Antibody design changes against the TonB C-terminal domain

The target was the C-terminal domain of TonB: MARRRIQLVWLVAALLLVCSARARAEEEKVNTIREAIAKIGSCWKPPPLARANPIDITVIVSFNRAGEILGRPRITYESEQATDNDRVEYRVAVMEALQRCSPMPFTDSMAGAVAGRPFAIQFHNRKPPPPQPTEKRAWLTPKIL

The starting antibody Fv, with its heavy (HC) and light (LC) chains each numbered sequentially, was: VH: QVQLVQSGAEVKKPGSSVKVSCKASGGNFKNLVLSWVRQAPGQGLEWMGWIIPGDGKTNYAQKFQGRVIITADESSNTAYMELNSLKSEDTAVYYCAKRLPYEYGNIKLFLLNALDIWGQGTMVTVSS VL: DIVLTQTPLSLPVSLGDQASISCRSSQSLSHGDDDTFLHWYLQKPGQSPKLLIYKVSNRASGVPDRFSGSGSGTDFTLKISRVEAEDLGVYFCSQNIISHPITFGAGTKLELK

This is the structural model for those sequences.
Amino acid sequence: MARRRIQLVWLVAALLLVCSARARAEEEKVNTIREAIAKIGSCWKPPPLARANPIDITVIVSFNRAGEILGRPRITYESEQATDNDRVEYRVAVMEALQRCSPMPFTDSMAGAVAGRPFAIQFHNRKPPPPQPTEKRAWLTPKIL
Amino acid sequence: QVQLVQSGAEVKKPGSSVKVSCKASGGNFKNLVLSWVRQAPGQGLEWMGWIIPGDGKTNYAQKFQGRVIITADESSNTAYMELNSLKSEDTAVYYCAKRLPYEYGNIKLFLLNALDIWGQGTMVTVSS
Amino acid sequence: DIVLTQTPLSLPVSLGDQASISCRSSQSLSHGDDDTFLHWYLQKPGQSPKLLIYKVSNRASGVPDRFSGSGSGTDFTLKISRVEAEDLGVYFCSQNIISHPITFGAGTKLELK
Repeated sequence: MARRRIQLVWLVAALLLVCSARARAEEEKVNTIREAIAKIGSCWKPPPLARANPIDITVIVSFNRAGEILGRPRITYESEQATDNDRVEYRVAVMEALQRCSPMPFTDSMAGAVAGRPFAIQFHNRKPPPPQPTEKRAWLTPKIL
Repeated sequence: QVQLVQSGAEVKKPGSSVKVSCKASGGNFKNLVLSWVRQAPGQGLEWMGWIIPGDGKTNYAQKFQGRVIITADESSNTAYMELNSLKSEDTAVYYCAKRLPYEYGNIKLFLLNALDIWGQGTMVTVSS
Repeated sequence: DIVLTQTPLSLPVSLGDQASISCRSSQSLSHGDDDTFLHWYLQKPGQSPKLLIYKVSNRASGVPDRFSGSGSGTDFTLKISRVEAEDLGVYFCSQNIISHPITFGAGTKLELK
């Protein structure tokens, strides 16, 4: 009686852990562009302000169907005001972010849509700009001449 | 704010080539993804291809594969579209345009959104 | 390639009218809860196209709130609540979903009766 109840408790606990892991894995599957950019954002840990000035850094990266990085990511842009230290800190942080996200947990559908295609991804550490107010633009007014 | 300024109108004979330029200012050229779109007189819009100037990668519409060459010169902040073996049906206004960034948190994608800034267009006339 | 069919091709209006322009895609542009990459442009004679609405319903900078976009799947609509003279021109829908080349609708000419 006591050994059977103890075994049952461990079996139920193991089943609950498996169910929780399975549910968590399904919630983390990437099936949309919004989910992909959110996943990459969750992997992004910018250098602390005490270690580097905030800069923008752009990387070109491709993924295979398994969500692994295809080839070598290429840094194509770093903010012009960046110091040598800022560049080192942000390059490392970008590569660590890509490693934390690899493999991307693509669904079969998403994998088919994204495999082999280059993505130009900018990482930054700025607050979003405030929303712009609505205003008329000159292109909505007929031009004379 | 980004501005795109294109080269002037051209008149070409069939079988020749044209090279249209698109100079970017007021932004960061390496962060642009530039598309080329054409419009025949009285017709709709037709996408030709794009370039990532920062690494030179291109993608061409199947219709233009083998005739179009899109390049970028980072030193002059200028992209180029060359169309070879011109025919009369290539008579059109040729536009360059940039992508609106797709933003989420601290991440931007440059390949996925609408064309928000367009050049003024370059009229290319192909006639004998 | 994804074909976008606009209706009507010509839309005669009086100033102050409400206008509605349809864009139908040859396949669904929706995918789960993802953003839908369906956009609207306005082109006036002798001018470049200008971005009006992006991702179905988001107004570009400086676009007045009389412009609205809606839709999902294969069916999309641009509405103008009260047409002004500056709104006349040709409206194009466009898609750029990741696995396909960019395509445009044939255009809808908004013109005075």

All structures and binding effects here are model predictions, not experimental findings.

The first candidate changed HC N to H at position 31, D to N at 55 and L to Q at 111. Modelled with the target, it seemed a stronger binder and became the parent sequence. In CDR-H3, HC Q111 kept leucine's contact with target F119 and added hydrogen bonds to the target backbone at P118 and A120, a plausible source of the gain. In CDR-H1, HC H31 kept a hydrogen bond to target T58 and now also rested against it. HC N55, in CDR-H2, still touched target I60.

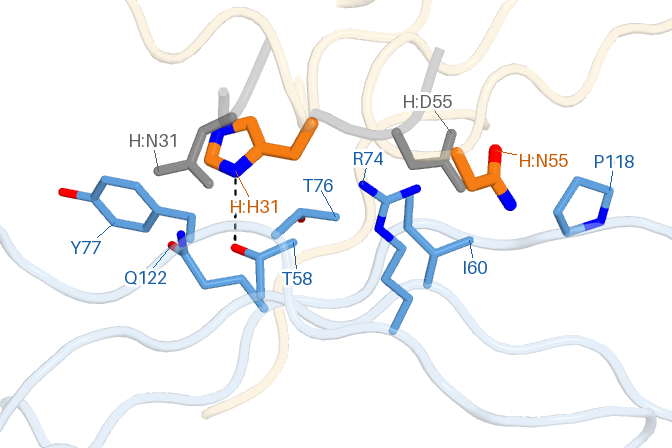
HC N to H at 31 and D to N at 55 near target T58, I60 and Y77, with old side chains gray, new ones orange and target residues blue. Here and below, any dashes link polar atoms that lie close in one sampled model; the description keeps to bonds found in a majority of the models.

Swapping HC G to S at position 54 and LC I to V at 98 was predicted to leave a weaker binder. HC S54 kept the backbone hydrogen bond to target R74 and added contact with T76. In CDR-L3, the shorter valine no longer reached target F119, and that lost hydrophobic contact may have been the cost.

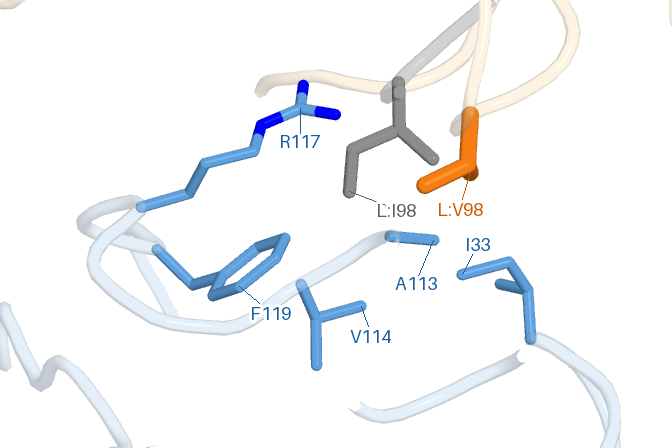
LC I to V at 98, with target I33, A113 and F119.

Next came HC N to R at position 28, I to A at 52 and N to H at 106, with no computed difference in complex formation. HC R28 stayed against target Y77, while HC A52 kept target P118 but lost I60. HC H106 added contact with target N125 and preserved the backbone hydrogen bond to H124, which needs no particular side chain.

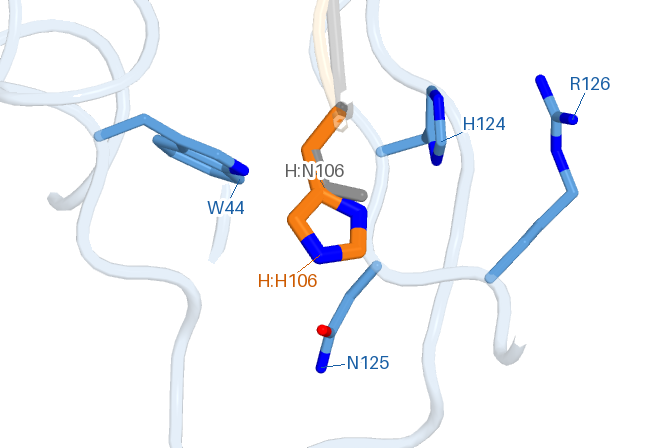
HC N to H at 106, with target W44, H124 and N125.

Against the parent sequence, LC I to L at position 98 with S to D at 99 likely tied on binding. The leucine traded target F119 and a hydrogen bond to R117 for contact with M110, so a different hydrophobic contact may have compensated. The aspartate sat against target A113, as serine had.

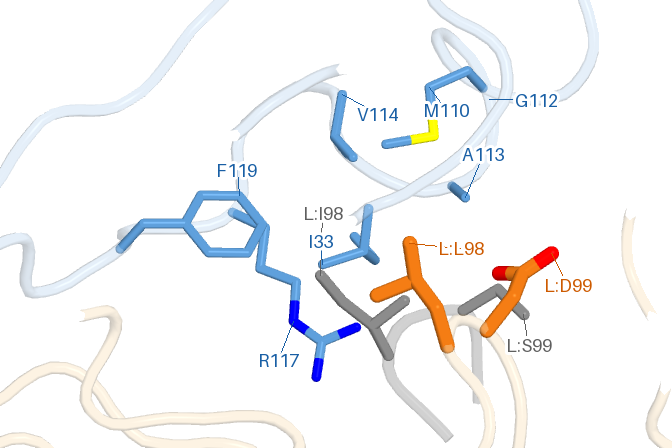
LC I to L at 98 and S to D at 99, with target M110, A113 and F119.

With HC Y to V at position 102 and L to Y at 109, predicted binding was far worse. The model could not place this candidate reliably, so its contacts were unknown. In the parent sequence, both residues lay against target I37, and HC L109 also met F119. Shrinking one side chain while adding a hydroxyl-bearing ring at the other may have disrupted this nonpolar patch.

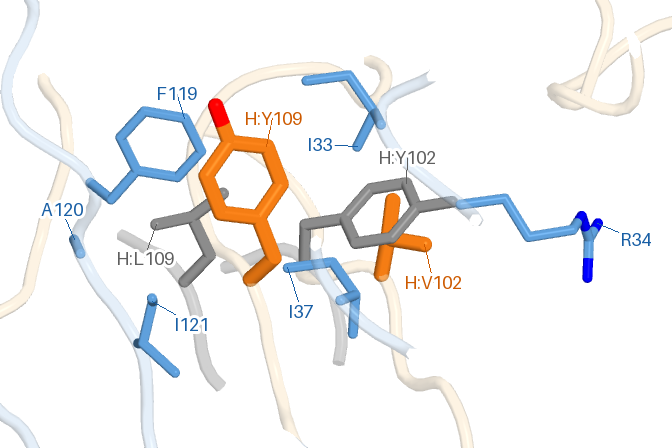
HC Y to V at 102 and L to Y at 109, with target I33, I37 and F119.

A candidate with HC Q to N at position 111 and LC H to K at 31 seemed a stronger binder in the modelled complex, and it became the parent sequence. The shorter amide of HC N111 kept the hydrogen bonds to the target backbone at P118 and A120. In CDR-L1, the flexible lysine held on to target N31 and T32 and reached S109 with a new hydrogen bond. That bond may have helped, though neither change was tested alone.

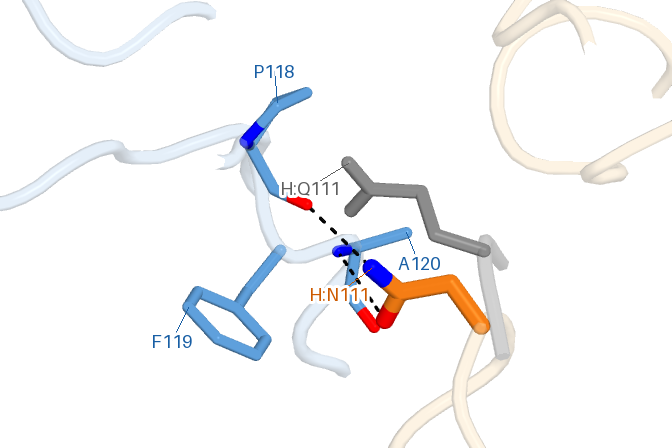
HC Q to N at 111, with target P118, F119 and A120.

Swapping HC N to D at position 55, Y to G at 102 and L to I at 112 left a weaker predicted binder. HC D55 still touched target I60. Glycine, however, gave up the tyrosine's contacts with target I33 and I37, and HC I112 also lost I33. Uncovering this hydrophobic face of the target helix was the likeliest cause.

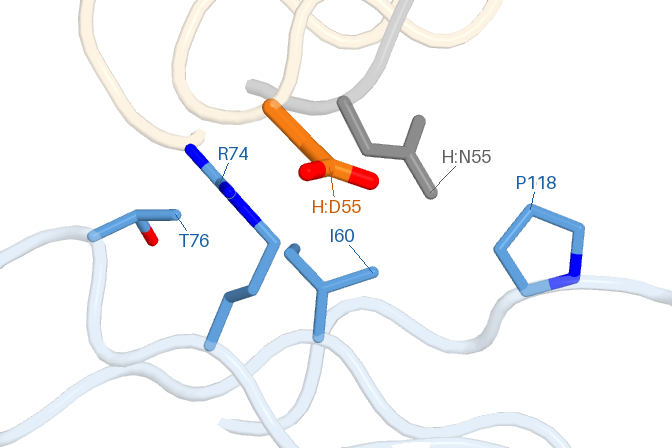
HC N to D at 55, with target I60, R74 and T76.

For HC N to G at position 106 with N to L at 111, the predicted consequence was a large loss in complex formation. No dependable binding pose emerged. Leucine could not make the side-chain hydrogen bonds of HC N111, and glycine may have loosened the loop where it paired with target H124. The starting design had bound in the model with HC L111, so leucine alone seemed an incomplete explanation.

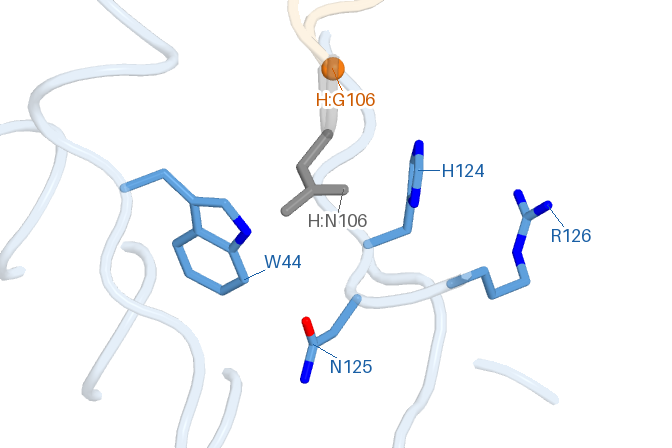
HC N to G at 106, overlaid on the earlier design's pose, with target W44 and H124.

A candidate combining HC W to R at position 50, LC K to Q at 31 and LC S to K at 99 likely tied with the parent sequence on binding. HC R50 lost tryptophan's contact with target P118 and put a positive charge near R117. LC Q31 lost the hydrogen bonds to target N31 and S109, but LC K99 bonded to those same residues, perhaps offsetting the losses.

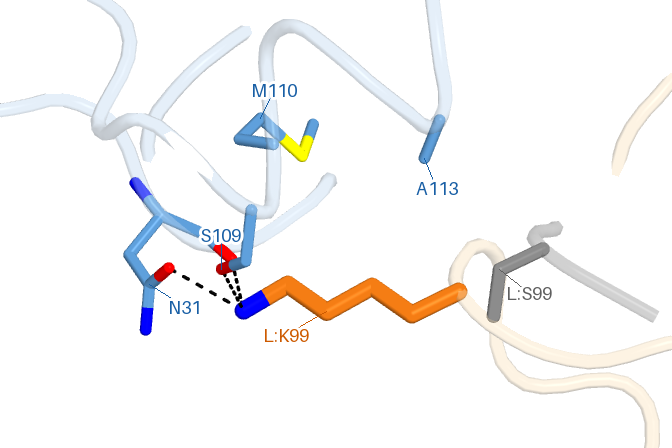
LC S to K at 99, with target N31, S109 and M110.

With HC N to D at position 55 and L to F at 109, the antibody plausibly bound better in the model, and both changes entered the parent sequence. Leucine had touched target I37 and I121. The larger, nonpolar phenylalanine also reached I33, I40 and F119, spanning the target's helix and strand. HC D55 added contact with positively charged target R74. Fuller hydrophobic packing seemed the likelier reason, though the changes were not separated.

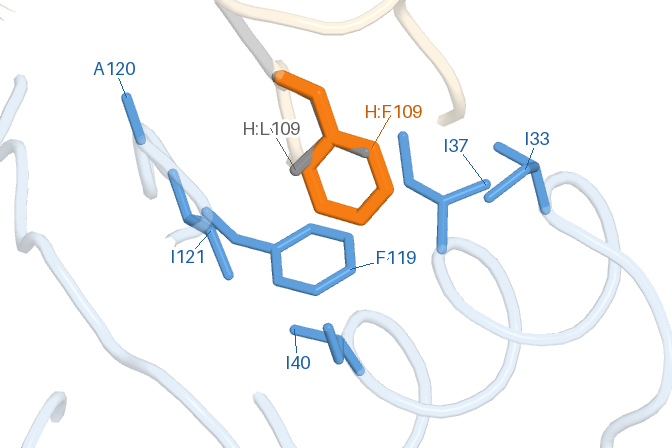
HC L to F at 109, with target I33, I37, I40, F119 and I121.

The candidate with HC D to G at position 55 and LC I to M at 98 seemed no different as a binder when modelled. Glycine only grazed target I60 and R74, which aspartate had contacted. The longer methionine kept target I33 and F119 and extended to A113, V114 and R117. Either the effects cancelled or both were small.

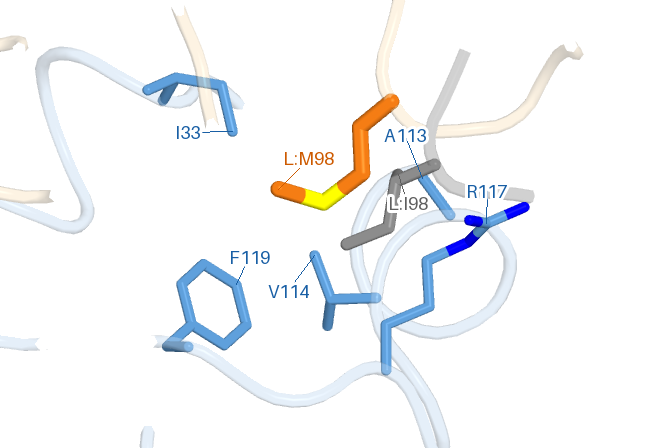
LC I to M at 98, with target I33, V114 and F119.

Swapping HC G to L at position 54, HC Y to R at 102 and LC F to G at 37 was predicted to leave a far weaker binder. HC L54 touched target T76 but lost the backbone hydrogen bond to R74. HC R102 still met target I33 and I37, though it brought a charge to a nonpolar surface, and LC G37 lost the phenylalanine's contact with I33. Any of these could have contributed.

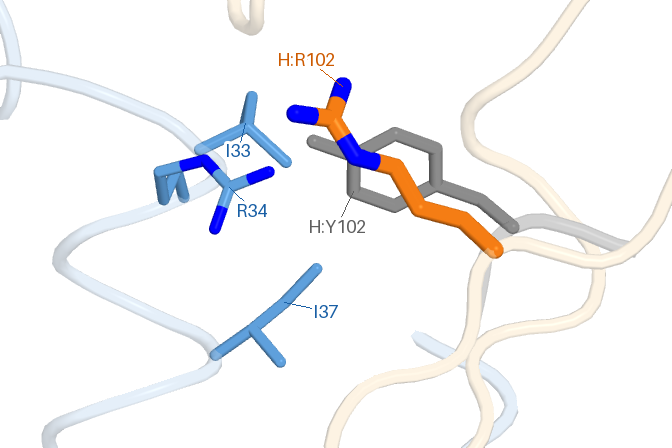
HC Y to R at 102, with target I33, R34 and I37.

Changing HC N to Q at position 106, F to I at 109 and N to D at 111 made no computed difference to complex formation. HC I109 lost target I33, I40 and F119. Meanwhile, HC Q106 gained a hydrogen bond to target N125, and HC D111 formed a salt bridge with R117 while still bonding to the A120 backbone. Polar gains may have balanced the lost packing.

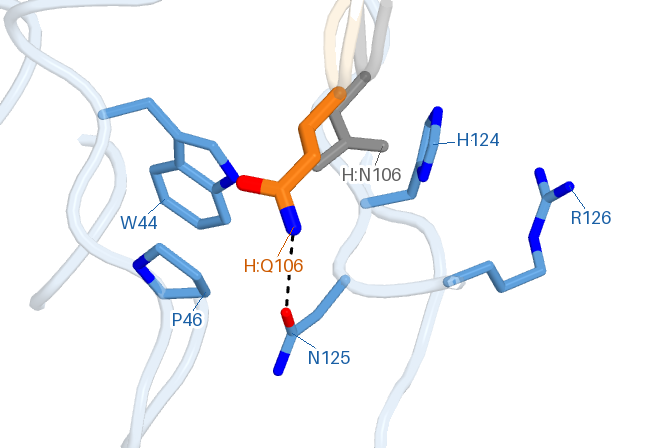
HC N to Q at 106, with target W44, H124 and N125.

Against the parent sequence, HC N to L at position 106 with LC D to L at 34 likely tied on binding. HC L106 kept the backbone pairing with target H124 and added contacts with W44, P46 and N125. LC L34 lost aspartate's hydrogen bonds to the target backbone at I33 and R34, which may have cancelled any benefit.

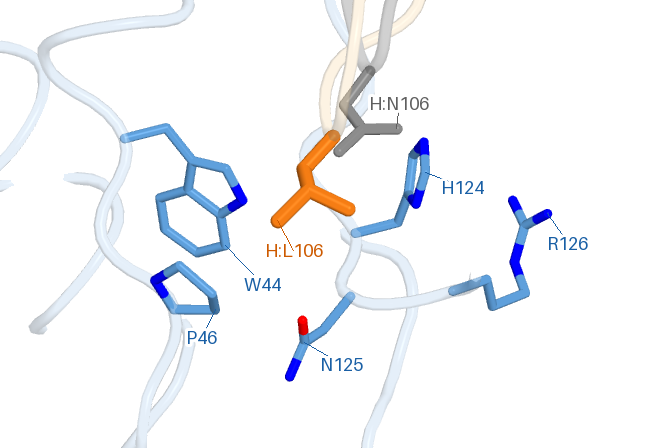
HC N to L at 106, with target W44, P46 and H124.

With HC F to W at position 109, N to H at 111 and L to E at 112, the antibody was predicted to bind far worse. The bulkier tryptophan lost target I40, and the histidine lost the hydrogen bond to the P118 backbone. HC E112 formed a salt bridge with target R117 but lost F119 and sat against nonpolar I33. Crowding and a partly buried charge were both possible causes.

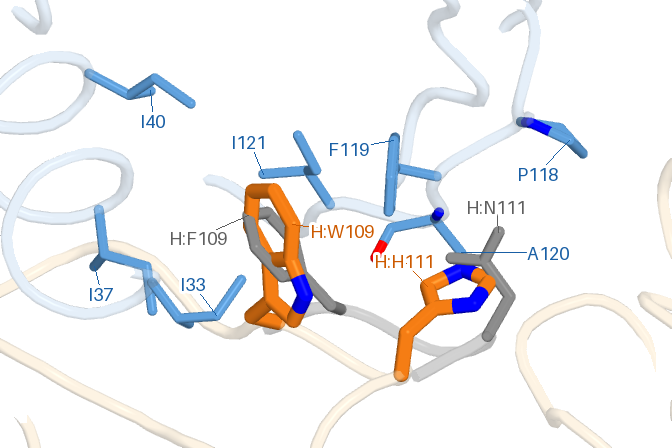
HC F to W at 109 and N to H at 111, with target I40, P118 and F119.

The best design came from the tenth candidate, and its predicted binding was far better than the start's, with a confidently modelled interface. It carried HC H31, HC F109, HC N111 and LC K31, with HC position 55 back at its original aspartate.

Its sequence was: VH: QVQLVQSGAEVKKPGSSVKVSCKASGGNFKHLVLSWVRQAPGQGLEWMGWIIPGDGKTNYAQKFQGRVIITADESSNTAYMELNSLKSEDTAVYYCAKRLPYEYGNIKFFNLNALDIWGQGTMVTVSS VL: DIVLTQTPLSLPVSLGDQASISCRSSQSLSKGDDDTFLHWYLQKPGQSPKLLIYKVSNRASGVPDRFSGSGSGTDFTLKISRVEAEDLGVYFCSQNIISHPITFGAGTKLELK

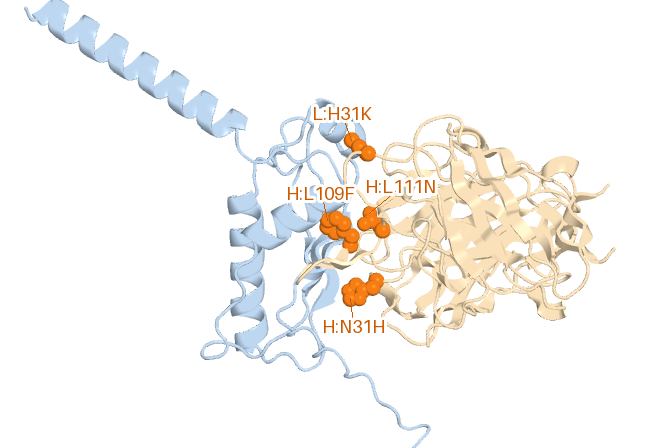
The whole final complex, with the target pale blue, the binder pale orange and side chains that differ from the start as orange spheres.

Overall, the predictions favored nonpolar cover for target I33, I37, I40, F119 and I121, supplied by HC Y102, I107, F109 and L112 together with LC F37 and I98. They also favored CDR-H3 backbone pairing with target A120, Q122 and H124, and a compact hydrogen-bonding side chain such as asparagine at HC 111. At the edges, the favored design used LC K31 to reach target N31 and S109, LC D34 to bond to the backbone at target I33 and R34, and HC H31 to meet target T58. HC positions 55 and 106 tolerated several side chains.

The predictions disfavored candidates that replaced HC Y102 or G54, put tyrosine or tryptophan at HC 109, placed glycine at HC 106, or brought charge against the target's hydrophobic patch. Each of those changes came with others, so the warnings apply most firmly to the combinations tried.